User: Which surface does this 94-residue minibinder cover on its target, a glycerophosphodiester phosphodiesterase family protein from Dubosiella newyorkensis?

Target: GDVASIQYVDAFSVEESTITPELVRSIHAAGKKIFAWTPSTQPNIERMVRLGVDGLITDQIELTQKIRREWNALF

Starting binder: MSKKAPKSREEALEVAEELLKEQKLYNARNIYLAKVDDDTHVLFVEAEDSEGEILYALFIFKNGELVKQAQLFDDLAKEFKEKLKSGDVLFEIN

Co-folded model of the target and the binder:
């Protein structure tokens, strides 16, 4: 379908603007993981990191790593 | 430049290094190429950012062509790697 499905793991691939804290909690409560697609800007990537997604489909891997490092340093 | 799925062990390292270098990521290792569907291969790579911190990247090929890339965070990367090792791994480089 139009959602990238990596059938290799129990994971959902979800469009970033539709992800809510409730969705992330329900997926994690079911023992599953969530990928977000396709954040490309710092604010959008920051939101995904704050929401606790398990991975990102993104062209901005270095920026994501920088944001994660800064987030982890605060907590 | 056309980005094609690697067809050999040596190509897997070269492709991984090229894809990572474009994003200022380095020191590719623990590289797995696996077929996950009839038309889909994934290239899992452990790498370092410019600060030397570890990250895990996934490159997704449909019909031999790169269509998506992802960063897998620590817990998902571990699970993904374990599933790859139990599946249809074509090449592995440590």

Advisor: It covers the target's strand and loops from Val53 to Asp59, the helix from Ile61 to Arg69, and a patch around Tyr8, Val9, Lys33 and Phe35. The binder's fourth strand pairs with the target's backbone, and its second helix covers the patch. All structures and binding effects here are computed, so they are plausible estimates rather than measurements.

User: With the starting binder as the reference, does swapping in L25F and L55G help or hurt?

Advisor: It is predicted to hurt. Binder loop residue 25 keeps target Ile61 but trades Glu62 for Gln65. In the binder's third strand, glycine removes the side chain that rests against Gln65, and may also loosen the strand.

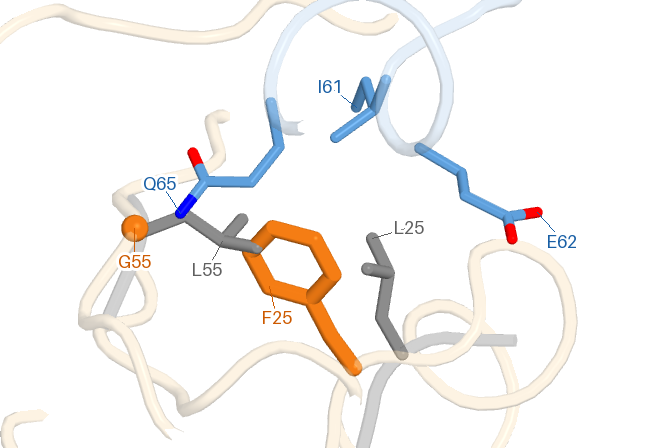
L25F and L55G near target Ile61, Glu62 and Gln65, with old side chains gray, new ones orange and target residues blue. In every panel, a dashed line is a polar contact in that particular model; the text goes by what most predictions agree on, which may be fewer bonds.

User: Is the target expected to be bound less tightly after D74S and L76Y?

Advisor: Yes, far less tightly in the prediction. In the binder's second helix, residue 74 only grazes target Arg68 either way. Binder Tyr76 keeps leucine's contacts with target Lys33, Phe35 and Asp54 but misses Val9, so the ring may fit this patch less well.

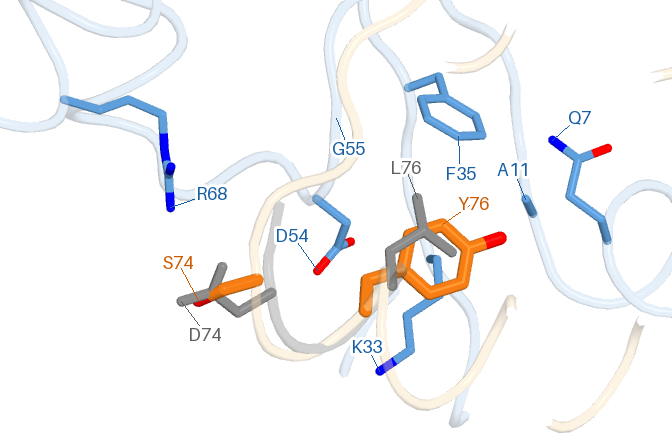
L76Y and D74S near target Lys33, Phe35, Asp54 and Arg68.

User: Up, down or flat: where does predicted binding go with L25Y, L55I and E79Q?

Advisor: Sharply down, as modelled. Binder Tyr25 loses leucine's contacts with target Ile61 and Glu62. Binder Ile55 and Gln79 still meet target Gln65 and Val9, respectively, but binder Ile54 loses its backbone hydrogen bond to Gln65. Poorer seating against the target helix is a likely cause.

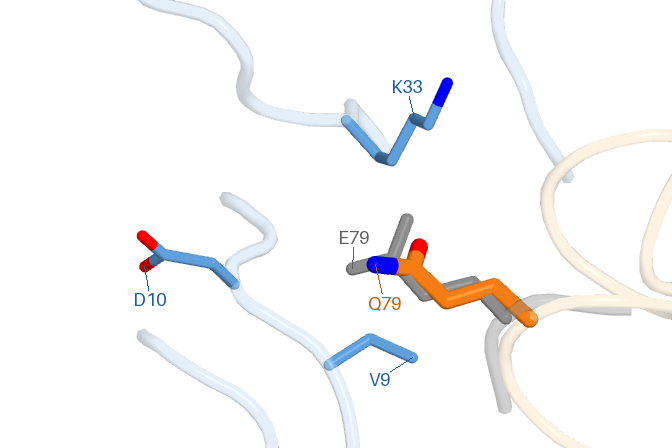
E79Q near target Val9, Asp10 and Lys33.

User: If we swap in F73Y and E79Y, does the binder hold on any differently?

Advisor: Yes, its predicted hold is much weaker. Binder Phe73 nestles among target Val53, Asp54, Gly55, Leu56, Thr64 and Arg68. Tyrosine keeps only Asp54 and Arg68, perhaps because its hydroxyl is hard to bury. Binder Tyr79 adds target Asp10, while binder Val36 and Leu84 leave target Tyr8.

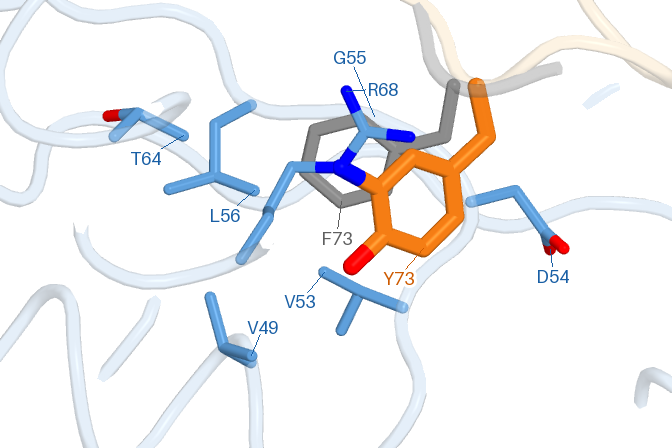
F73Y among target Val53, Asp54, Leu56, Thr64 and Arg68.

User: Assume Q71H, L76K and L84V are introduced. Is binding predicted to drop?

Advisor: Yes, it is predicted to drop steeply. In the reference, binder Gln71 hydrogen-bonds to target Leu56 and Gln65, while the two leucines cover target Val9, Phe35 and Tyr8. The mutant cannot be placed reliably on the target, so its contacts offer no explanation.

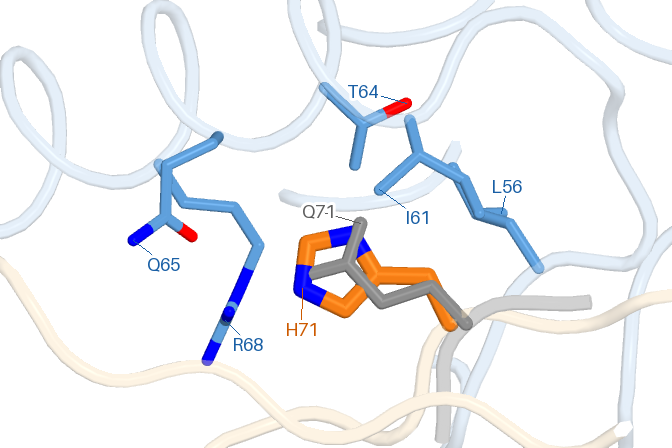
Q71H with target Leu56, Ile61, Thr64 and Gln65.

User: Do Q69D and E79Y help or hurt?

Advisor: They hurt predicted binding badly. Binder Asp69 keeps the backbone pairing with target Thr58 but loses glutamine's additional hydrogen bond there and its contact with target Asp59. A shorter, negative side chain probably sits poorly beside that aspartate. Binder residue 79 still touches target Val9.

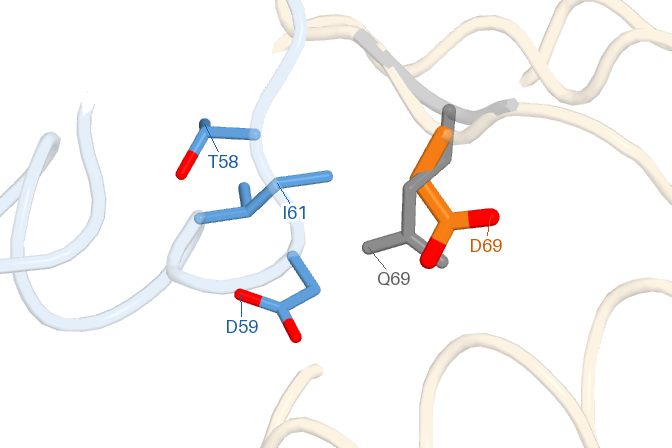
Q69D near target Thr58, Asp59 and Ile61.

User: Should we expect looser binding after Q69S and L76N?

Advisor: Yes, much looser binding is expected. Binder Ser69 loses the same contacts as aspartate, suggesting that reach matters apart from charge. Binder Asn76 retains only target Lys33, and its polar amide seems a poor replacement for leucine against target Val9 and Phe35.

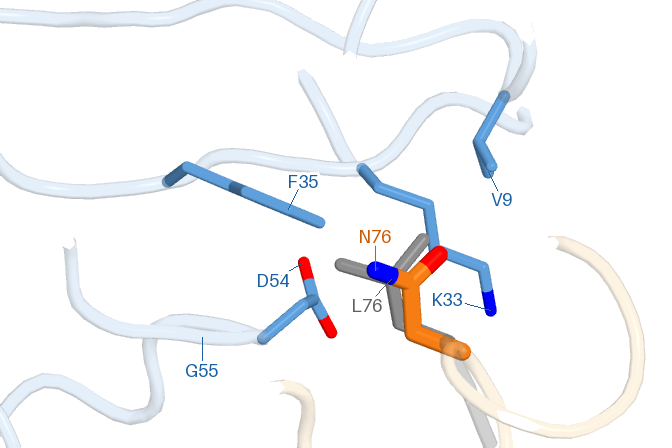
L76N near target Val9, Lys33, Phe35 and Asp54.

User: Is the mutant with Q23R and F73Y up, down or flat?

Advisor: Far down in predicted binding. In the binder's first helix, Arg23 loses glutamine's hydrogen bond to the backbone of target Ile61. Binder Tyr73 keeps most of its neighbors this time, but again loses target Thr64. Either swap could be responsible.

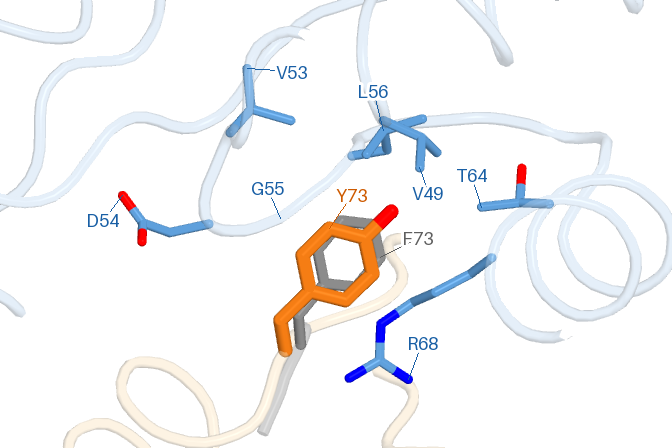
F73Y among target Val53, Asp54, Leu56, Thr64 and Arg68.

User: Does the binder's grip change with Q23V and L84T?

Advisor: Yes, the modelled grip weakens. Binder Val23 has no side-chain donor for the backbone of target Ile61 and hardly reaches that residue. Binder Thr84 still meets target Tyr8, though it offers the ring less nonpolar surface than leucine.

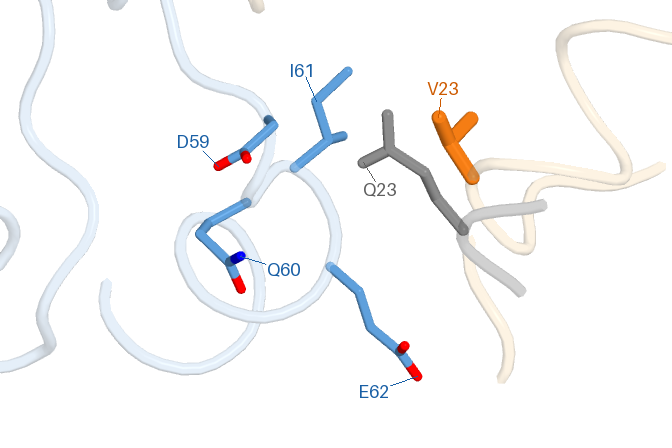
Q23V near target Asp59, Gln60, Ile61 and Glu62.

User: Suppose Q71L, F80M and K83G go in. Does predicted binding fall?

Advisor: No, it is predicted to rise, and this mutant becomes the reference. Binder Leu71 keeps the backbone bond to target Leu56 and lies against Ile61, Thor64 and Gln65, where a nonpolar side chain may fit better than an amide. Binder Met80 and Gly83 largely give up target Tyr8.

Elsewhere, binder Phe59 and Gln69 gain target Ile61, and binder Gln23 bonds to the backbone of target Glu62, although hydrogen bonds to target Gln65 and Thr58 are lost. No single swap can take the credit.

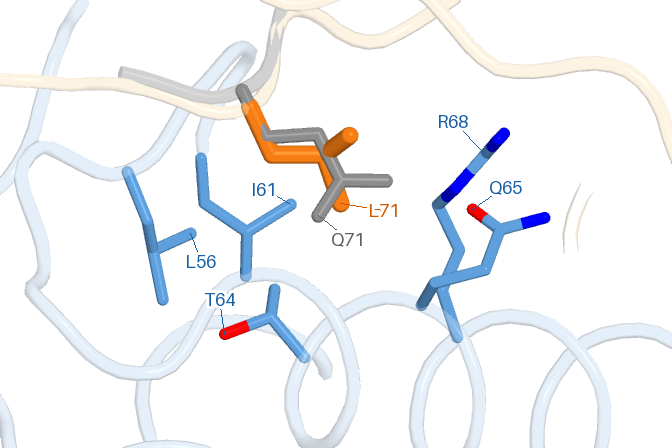
Q71L among target Leu56, Ile61, Thor64 and Gln65.

User: Against that reference, do K35L, E51D and L71M help or hurt?

Advisor: Neither, by the prediction, so the reference stays. Binder Met71 keeps leucine's contacts and adds target Arg68, while binder Asp51 gains a salt bridge to target Arg69. Binder Leu35 loses only a faint touch on target Tyr8. Added contacts need not mean a better design.

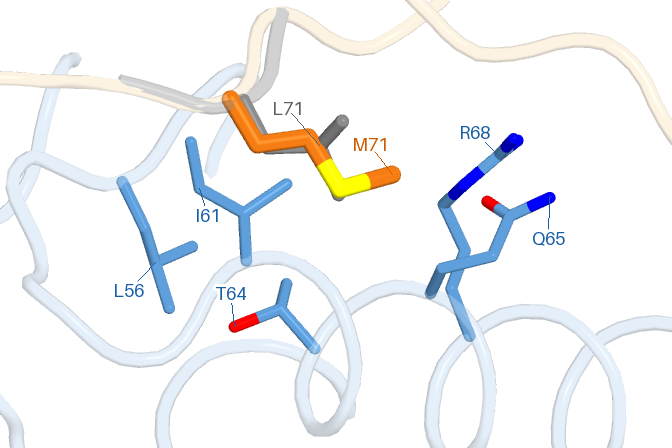
L71M among target Leu56, Ile61, Thr64, Gln65 and Arg68.

User: Is the target held less tightly with Q23T, K24L and L72Y?

Advisor: Yes, far less tightly, as computed. Binder Thr23 still touches target Ile61 but loses glutamine's hydrogen bonds to the backbone of Asp59, Ile61 and Glu62, probably because it is too short. Binder Leu24 keeps target Glu62. Binder Tyr72 spreads beyond target Phe35 to Val9, Lys33 and Asp54 without rescuing the mutant.

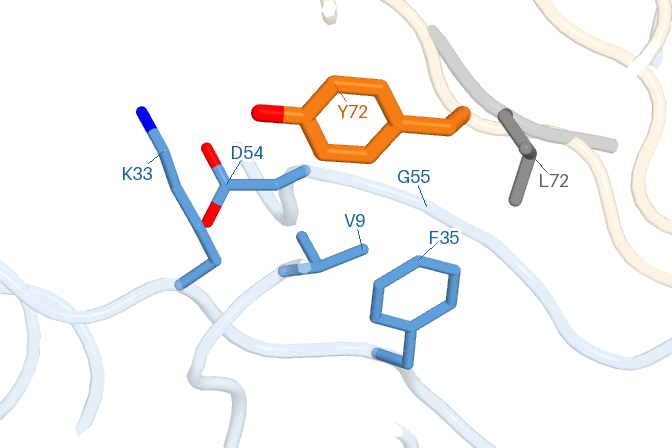
L72Y near target Val9, Lys33, Phe35 and Asp54.

User: Up, down or flat for V36K, E51K and M80F?

Advisor: Predicted binding is about flat, and the reference stays. Binder Lys36 reaches target Val3, and binder Lys51 still touches target Arg69 despite their like charges. Restoring binder Phe80 trades target Ile6 for Ala4 and Tyr8 while keeping Val9. These positions seem tolerant, unless their effects cancel.

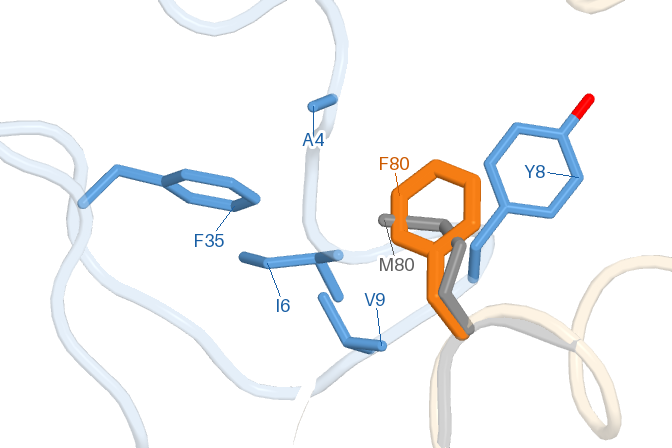
M80F near target Ala4, Ile6, Tyr8 and Val9.

User: With D74E and L84I swapped in, is the hold any different?

Advisor: Yes, the binder is predicted to hold on better, making this the reference. Binder Glu74 keeps the salt bridge that aspartate makes to target Arg68 in the previous reference, and binder Ile84 stays against target Tyr8. Binder Glu79 gains target Val9, while binder Met80 loses target Ile6. The longer acid may reach arginine more comfortably, but the contacts do not clearly explain the gain.

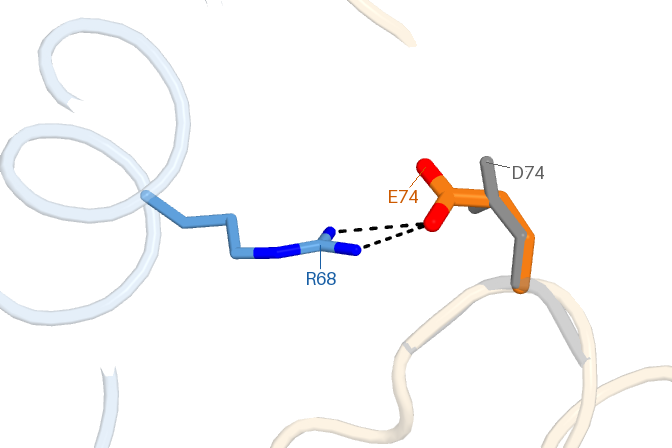
D74E beside target Arg68.

User: Assume K35L, L72K and L76D are added. Is a drop predicted?

Advisor: Yes, a large drop is predicted. Binder Asp76 forms a salt bridge with target Lys33 but abandons Val9, Phe35 and Asp54, and the charge pair probably cannot replace that nonpolar cover. Binder Lys72 still meets target Phe35, and binder Leu35 has no lasting contact.

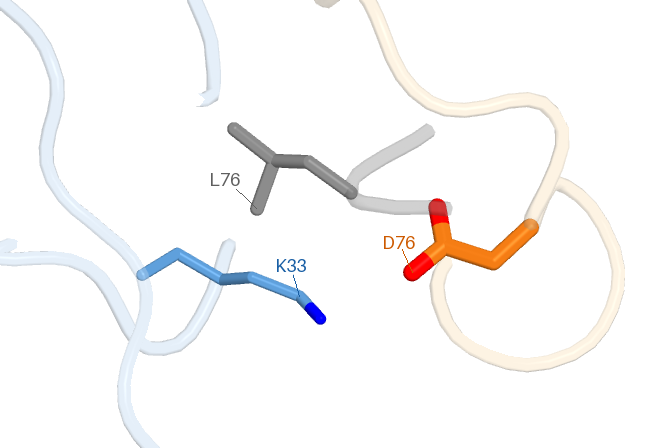
L76D beside target Lys33, with the old binder laid onto the new pose.

User: Does pairing D49Y with L76F help or hurt?

Advisor: It hurts in the prediction. Binder Tyr49 gains a hydrogen bond to target Glu62 but gives up aspartate's bond to Gln65 and salt bridge to Arg69. Binder Phe76 keeps leucine's partners and adds target Ala11. The lost charge pair or the extra bulk could be the cost.

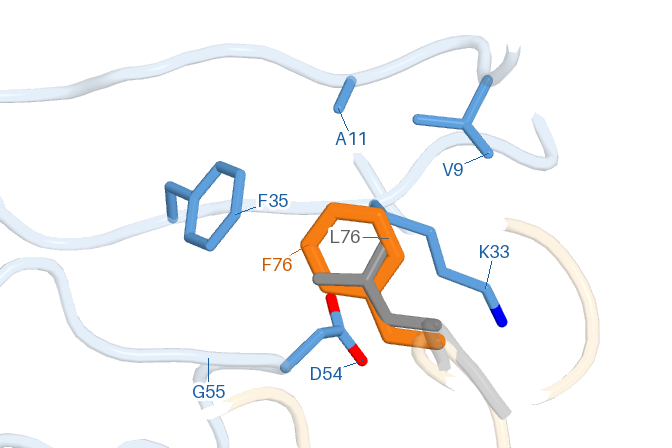
L76F near target Val9, Ala11, Lys33 and Phe35.

User: Is binding expected to loosen after D49E and L55F?

Advisor: Yes, it is expected to loosen. Binder Glu49 retains its bonds to target Gln65 and Arg69, and binder Phe55 still lies against Gln65. Only the contact between binder Lys68 and target Asp2 disappears, leaving the result largely unexplained.

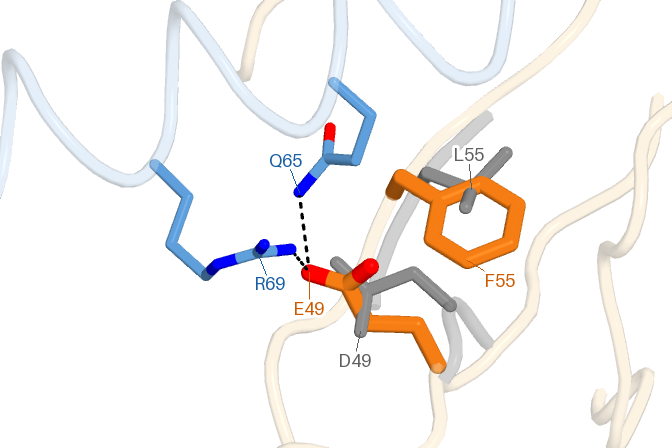
D49E and L55F near target Gln65 and Arg69.

User: Do V36H and L76Y send binding up, down or leave it flat?

Advisor: Down, as modelled. Binder His36 keeps target Tyr8, trades Ala4 for Ile6 and hydrogen-bonds to the backbone of Gln7. Binder Tyr76 keeps leucine's partners and adds target Ala11, but binder Met80 leaves target Phe35. The larger ring may disturb how the helix sits.

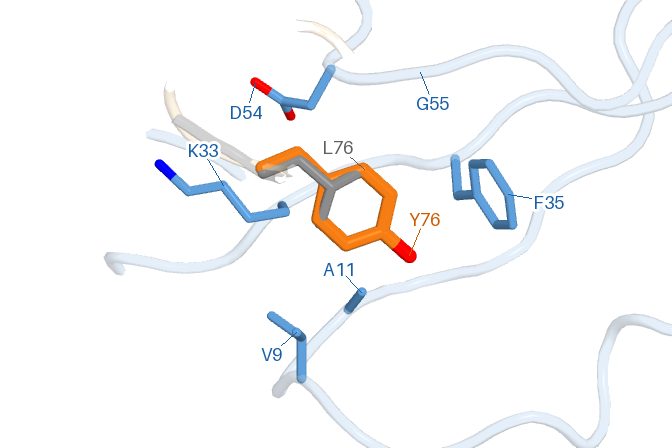
L76Y near target Val9, Ala11, Lys33 and Phe35.

User: Which design comes out best, and what does this target want from a binder?

Advisor: The best predicted design carries Q71L, D74E, F80M, K83G and L84I, and its interface is modelled with confidence.

Final binder: MSKKAPKSREEALEVAEELLKEQKLYNARNIYLAKVDDDTHVLFVEAEDSEGEILYALFIFKNGELVKQALLFEDLAKEMKEGIKSGDVLFEIN

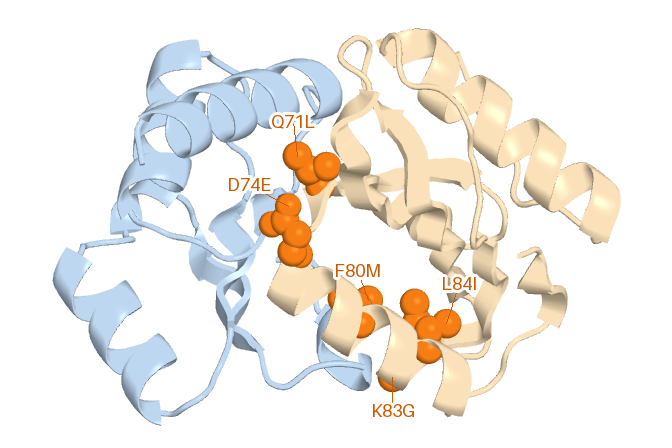
The final complex, with the target pale blue, the binder pale orange and side chains that differ from the start as orange spheres.

The predictions favor backbone pairing from binder residues 69, 71 and 73 to target Thr58, Leu56 and Asp54, surrounded by well-fitted nonpolar side chains. On the binder, that means leucine or perhaps methionine at 71 against the target helix, phenylalanine at 73, and leucine at 76 over target Val9 and Phe35. Nonpolar residues at binder positions 80 and 84 cover target Tyr8.

They also favor glutamines at binder positions 23 and 69, long enough to reach the target around Asp59 and Ile61, and acids at binder positions 49 and 74 facing target Arg69 and Arg68.

They disfavor binder mutants with tyrosine at 73, aromatic, polar or charged residues at 76, short side chains at 69, or replacements for Gln23, Leu25 and Leu55. Because every mutant combines swaps, each of these preferences is an inference, best supported where several mutants agree, as at position 76.